# Side-chain changes in a minibinder against a Flavobacteriaceae IPExxxVDY family protein

The target was an IPExxxVDY family protein from Flavobacteriaceae.

Target sequence: MLSHKLEFDDIDYYQLVAIHSSMEEYKMAYFLNKHLDLRLKRSHFDLDFNHGEIQALYPLFDFKEPENYRSYYLIKNKFKGSIKKVVSSGSLFIEEDMSSQITYLIPEYKEVDYFLKIEDDTEGEEQSIINKIAFIPQVITTYMVDINQLKSKNNLILD

Starting binder sequence: NYFTEEDEELIAKFLEILKRAEKNGEPVDIEEILNLMQKLDAMVALLIYMIVKEALESGEFDKLQKMSEEELIEKLEEKAEEVEKEDEQ

Backbone model:
């Protein structure tokens, strides 16, 4: 590719896969590793976002493919947070509960449980990637996201 | 045998972290657990996660902290069989 690929919008040149699955994040990572031949491991950092009164931590797994220099990031889109409350005072109540709220890293995709971000061009591989993920028994749906329509794009800057 | 020697060394370290916290009457050091999870093969990490989650939900974390390494390995192998069964469709 020549020079002037800076003439078009390539600052976020990546593919983004949406995955709807009730699997917990370590199980999701395990099956992606198995079906896509990856080595995702838990990142040193969660994605830390403040949603008003809730500090959300979105789990992140990563893998840098040595031969092609492609990077894979598995990102959980949902965080279930608690707002602690202290109940009561001289009565029968306890302080334990808390109202639970779900926050989203990418709120315009509330049905999505996980994103797989792939940094490097996967042109021509999109259907193969989707087919492999869809073959995982506990995956309900999966599809490629049109990143040009993504409103919360800055939330996926993982550097 | 699901586990390499390296896997078993890391599993033993996981158990050591739990036992140290119990002995000292302290909460488990979450940063130490997270650092360990980053070194684990994804299957071993998943199995440990499943066992911890189960113990916390059942209120039996104390029993987990008191397991021998042999008991923990056996429990992890049982979970491994369950996970492998889920992928067979």
């Amino acid at each position: 590719m020549l020079s002037h690929k800076l003439e078009f919008d390539d600052i976020d040149y990546y593919q983004l896969v949406a995955i709807h699955s009730s699997m917990e994040e370590y199980k999701m990572a395990y099956f992606l590793n198995k079906h896509l031949d990856l080595r995702l491991k838990r990142s040193h950092f969660d994605l830390d976002f403040n949603h008003g009164e809730i500090q959300a931590l979105y789990p992140l797994f990563d893998f840098k493919e040595p031969e092609n220099y492609r990077s894979y990031y598995l990102i959980k889109n949902k965080f279930k947070g608690s707002i602690k409350k202290v109940v009561s005072s001289g009565s029968l109540f306890i302080e334990e509960d808390m109202s639970s709220q779900i926050t989203y890293l990418i709120p315009e995709y509330k049905e999505v449980d996980y994103f797989l971000k792939i940094e490097d061009d996967t042109e021509g591989e999109e259907q193969s990637i989707i087919n492999k993920i869809a073959f995982i028994p506990q995956v309900i749906t999966t599809y490629m996201v049109d990143i040009n329509q993504l409103k919360s794009k800055n939330n996926l800057i993982l550097d | 045998n699901y586990f390499t020697e390296e896997d078993e060394e890391l599993i033993a370290k996981f158990l050591e972290i739990l036992k140290r916290a119990e002995k000292n009457g302290e909460p488990v050091d979450i940063e130490e657990i997270l650092n360990l999870m980053q070194k684990l093969d994804a299957m071993v990490a998943l199995l440990i996660y499943m066992i911890v989650k189960e113990a916390l939900e059942s209120g039996e974390f104390d029993k987990l902290q008191k397991m021998s390494e042999e008991e923990l390995i056996e429990k992890l192998e049982e979970k491994a069989e369950e996970v492998e069964k889920e992928d067979e469709q």

All structures and binding effects described here were computed, and none was measured.

## Binder helices 5 and 2

The first candidate carried E86K, which was computed to be unfavorable. In the starting design, Glu86 on binder helix 5 formed a salt bridge with target Lys27 and a hydrogen bond with target Gln138. With lysine there, the binder could not be placed reliably, possibly because an attraction to Lys27 had become a repulsion. The starting design remained the parent, the best design so far and the basis for the next change.

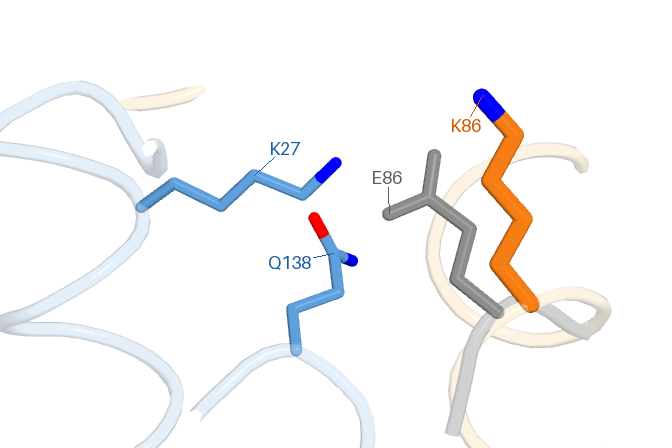
E86K is shown with target Lys27 and Gln138, with the old side chain in gray, the new one in orange and target residues in blue. Throughout, dashed lines are the polar contacts of just the one model drawn; only those that persist from model to model count as bonds in the text.

With E86R, the predicted effect was negative. Arginine also put a positive charge where glutamate had paired with target Lys27, and again no dependable binding arrangement emerged. The same repulsion may have been responsible, and the change was dropped.

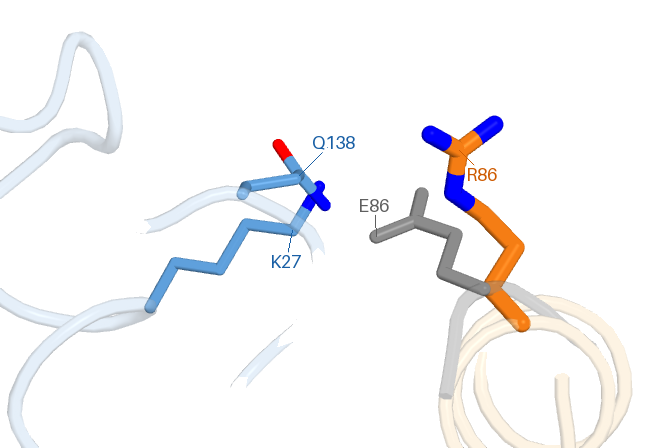
E86R is shown beside target Lys27 and Gln138.

E31K left the modelled interface essentially unchanged. Neither glutamate nor lysine at this helix 2 position made lasting contact with the target, which probably explains why the charge reversal was tolerated. The parent kept Glu31.

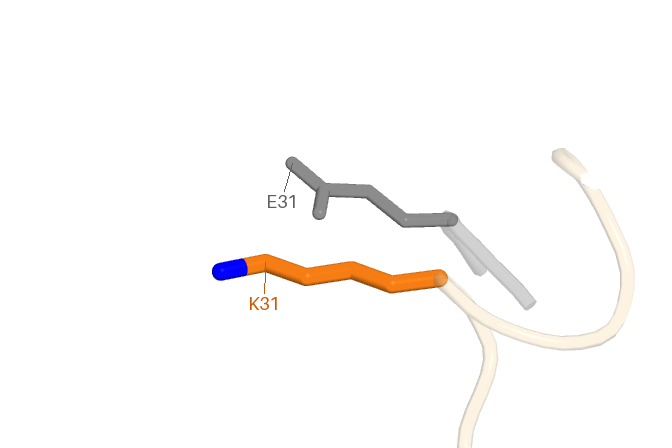
E31K is shown with no target residue near enough to draw.

The predicted effect of E86I was neutral. Isoleucine gave up the polar links to target Lys27 and Gln138 and lay against target Phe31 instead. This hydrophobic contact may have offset the loss, so the salt bridge did not appear indispensable. Glu86 was retained.

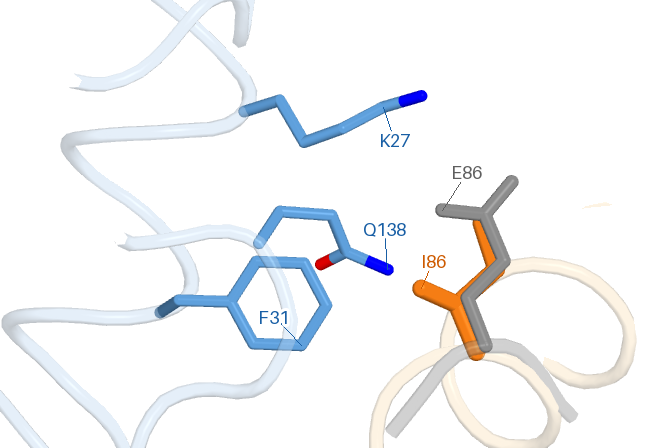
E86I is shown with target Lys27, Phe31 and Gln138.

## The loop after helix 2 and the binder's C-terminal end

The modelled interface improved with L40M. Leu40, in the loop between binder helices 2 and 3, had only grazed target Lys41, and methionine grazed both Lys41 and Arg42. Its longer, more flexible side chain may have fitted this edge better, although such marginal contacts do not establish a cause. This candidate became the parent.

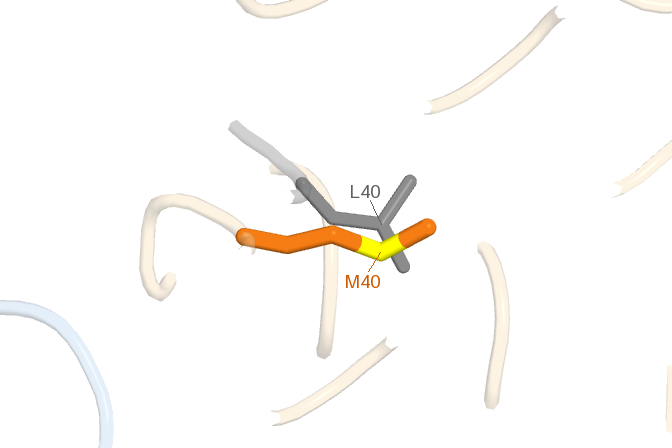
L40M is shown with no target residue close enough to be drawn.

D87Q was computed to be unfavorable. Asp87 on binder helix 5 had rested against target Phe31, Lys34 and His35, forming a salt bridge with Lys34 and a hydrogen bond with His35. With glutamine, the position of the binder became uncertain. The site may need the charge of aspartate, its short reach or both, and the change was discarded.

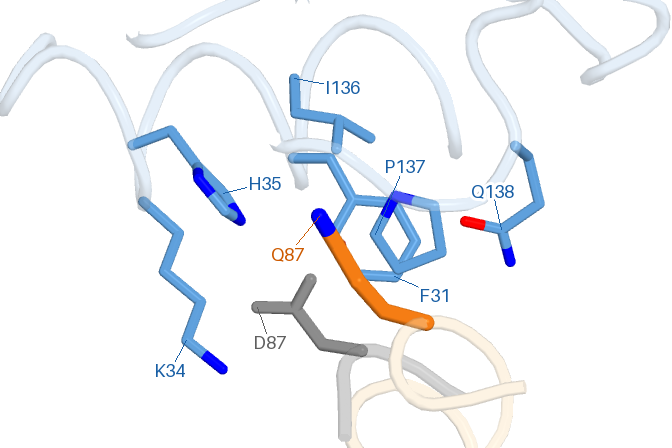
D87Q, superimposed on the parent's pose, is shown with target Phe31, Lys34, His35, Ile136, Pro137 and Gln138.

E86L had a negative predicted effect. Leucine could not reproduce the polar links from Glu86 to target Lys27 and Gln138, and the candidate yielded no reliable pose. Because its isomer isoleucine had been tolerated, loss of charge alone could not explain this, and side-chain shape may also have mattered. The parent was kept.

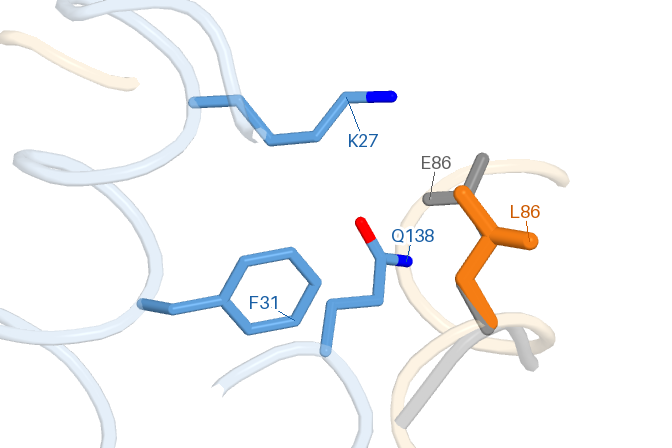
E86L is shown with target Lys27, Phe31 and Gln138.

Q89F was computed to make little difference. The binder's terminal Gln89 had only brushed target Pro137, whereas phenylalanine settled against target Phe135. An aromatic contact at a probably mobile chain end may contribute little, and the change was not carried forward.

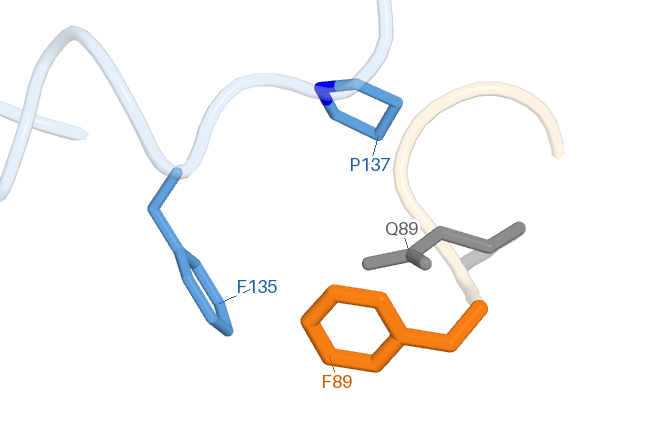
Q89F is shown near target Phe135 and Pro137.

## Binder helices facing the target's Tyr30 region, and helix 2

For L46E, the modelled interface held steady. Glutamate on binder helix 3 lay against target Tyr26, Lys27 and Tyr30, just as leucine had. Binder Met43 also gained contact with target Asn33, and binder Leu47 with Tyr30. These additions, along with the methylene groups of glutamate, may have compensated for the lost hydrophobic bulk. Leu46 stayed in the parent.

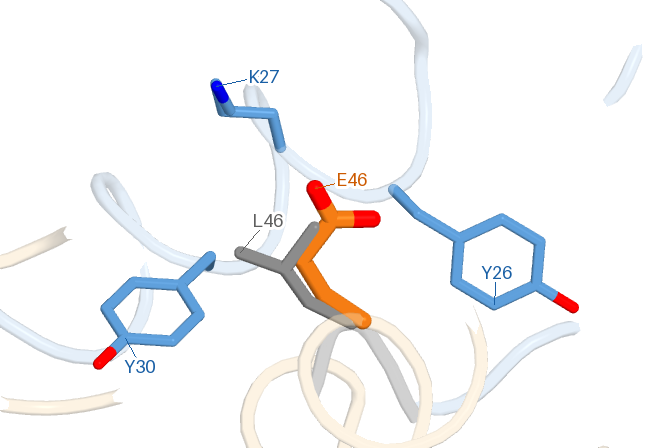
L46E is shown with target Tyr26, Lys27 and Tyr30, with the parent superimposed on the new pose.

E84Q was likewise computed to be neutral. Glu84 on binder helix 5 had formed a salt bridge with target Lys34, while glutamine made no persistent contact. The bridge may have been expendable because binder Asp87 also paired with Lys34. The change was not kept.

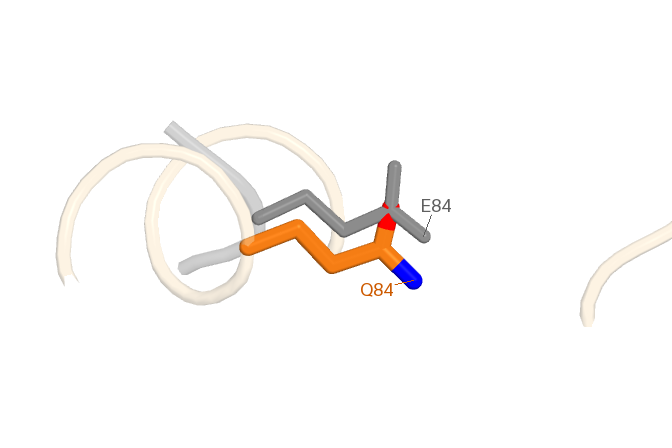
E84Q is shown with the parent superimposed on the new pose and no target residue within drawing range.

L34E was computed to be favorable. Neither side chain at this helix 2 position engaged the target consistently, and a salt bridge between binder Asp41 and target Arg39 disappeared. The contacts therefore did not explain the gain. The candidate, now carrying L40M+L34E, became the parent.

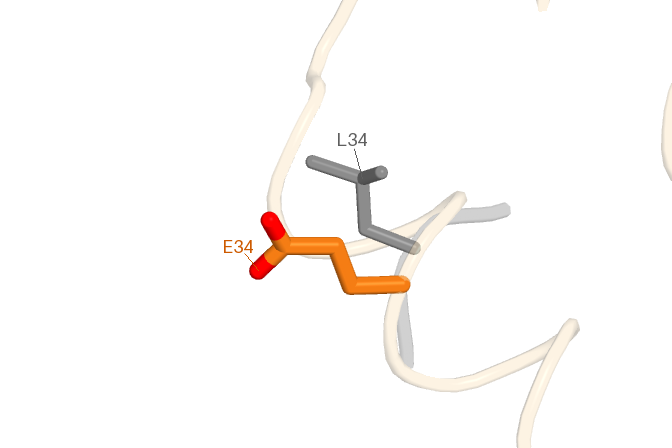
L34E is shown with no target residue close enough to include.

With E86H, the modelled interface deteriorated. Histidine lost the salt bridge to target Lys27 and kept only a glancing contact with Gln138. Binder Ala42 gained contact with target Tyr30, but binder Val83 lost contact with Phe31, and binder Asp87 lost its close fit against Lys34 and its hydrogen bond to His35. The ring seemed to unsettle neighboring parts of helix 5, and the change was rejected.

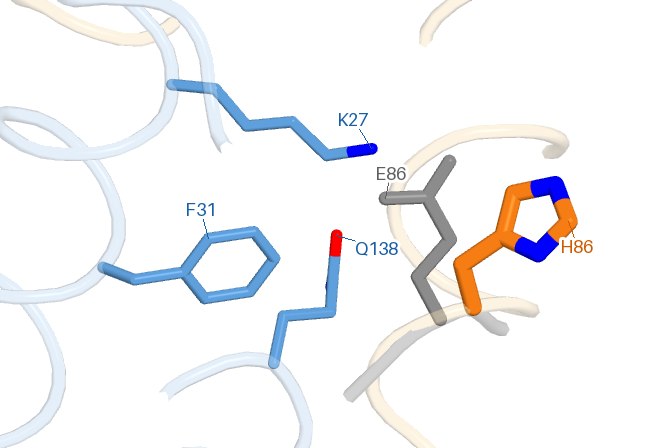
E86H is shown with target Lys27, Phe31 and Gln138.

The predicted effect of E86F was also negative. Phenylalanine leaned against target Gln138, but offered neither the hydrogen bond to that residue nor the salt bridge to Lys27. The new nonpolar contact apparently did not make up for them, so the parent kept Glu86.

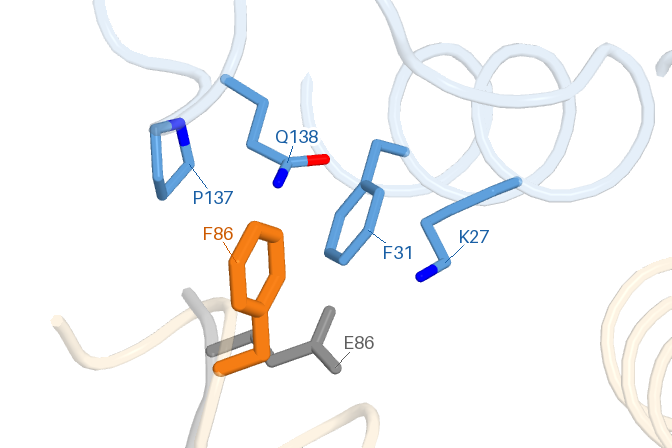
E86F is shown with target Lys27, Phe31, Pro137 and Gln138.

## The target's Arg42–Asp46 loop and Tyr30

Q38R was computed to be strongly favorable. Gln38 on binder helix 2 had lain against target Arg42 and His44 and formed a hydrogen bond with His44. Arginine stayed against Arg42, donated a hydrogen bond to the backbone of target Ser43 and reached target Asp46 to form a salt bridge. These interactions apparently outweighed both the nearby positive charge of Arg42 and the loss of binder Glu84's links to target Tyr30 and Lys34. This candidate became the parent.

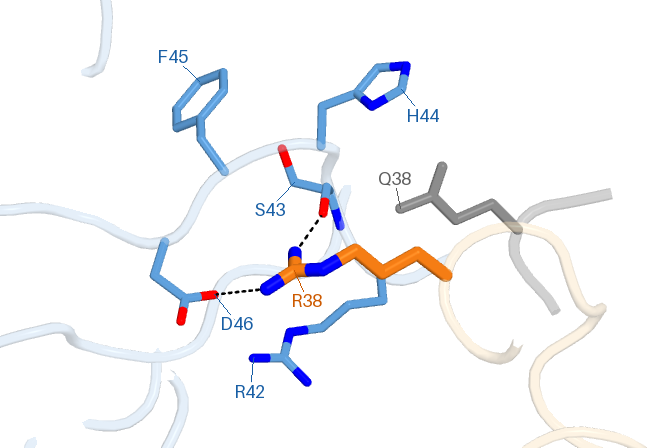
Q38R is shown with target Arg42, Ser43, His44, Phe45 and Asp46.

M43L improved the modelled interface. Both methionine and leucine at this helix 3 position rested on target Tyr30. With leucine, binder Ala42 also met Tyr30, and binder Glu84 regained its hydrogen bond to Tyr30 and its salt bridge to Lys34. The shorter, branched side chain may have let the binder sit more snugly around the ring. The change was kept.

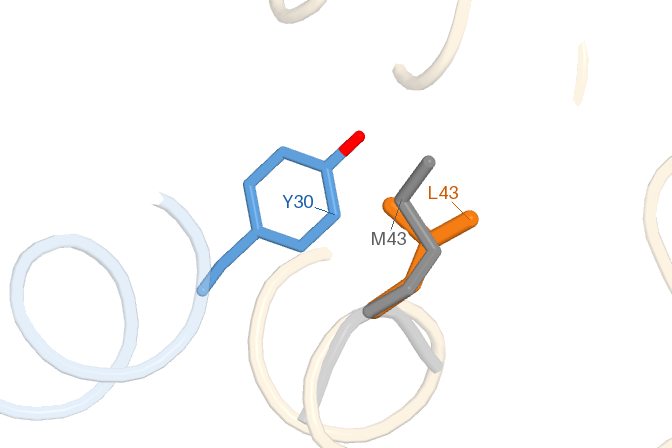
M43L is shown against target Tyr30.

## The resulting design

The best design carried L34E+Q38R+L40M+M43L. Its predicted binding was far better than that of the starting design, and its interface was modelled with confidence.

Final binder sequence: NYFTEEDEELIAKFLEILKRAEKNGEPVDIEEIENLMRKMDALVALLIYMIVKEALESGEFDKLQKMSEEELIEKLEEKAEEVEKEDEQ

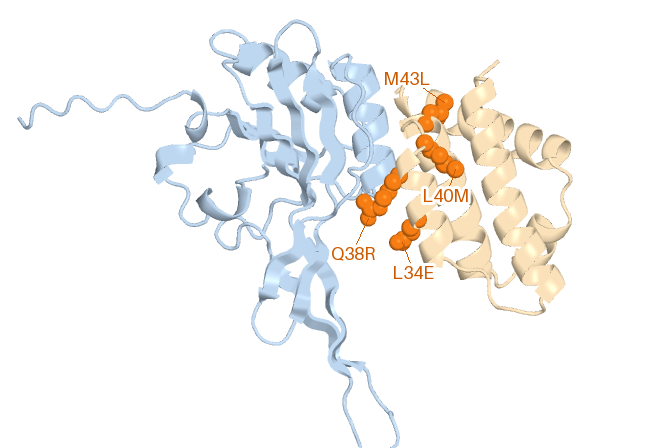
The whole final complex is shown with the target in pale blue, the binder in pale orange and the side chains that differ from the start as orange spheres.

## What the predictions favor against this target

The predictions favored a largely nonpolar surface over target Tyr26, Tyr30 and Phe31. Binder Met37, Ala45, Leu46 and Tyr49 covered Tyr26, while Ala42, Leu43, Leu46 and Val83 surrounded Tyr30, with Val83 also reaching Phe31. Leucine was preferred to methionine at position 43, and position 46 tolerated glutamate. Apart from 43 and 46, these positions were not varied.

Charged partners flanked this surface. Arginine at binder position 38, reaching target Asp46 and the Ser43 backbone, gave the largest predicted gain. On helix 5, the models favored keeping Asp87 against target Lys34 and His35, and Glu86 against Lys27 and Gln138. Glutamine at 87 is best avoided, as are lysine, arginine, leucine, histidine and phenylalanine at 86, where only isoleucine matched glutamate.

Binder Met40 and Glu34 were also favored, although their contacts offered little explanation. The changes tried at binder positions 31, 84 and 89 brought no predicted benefit.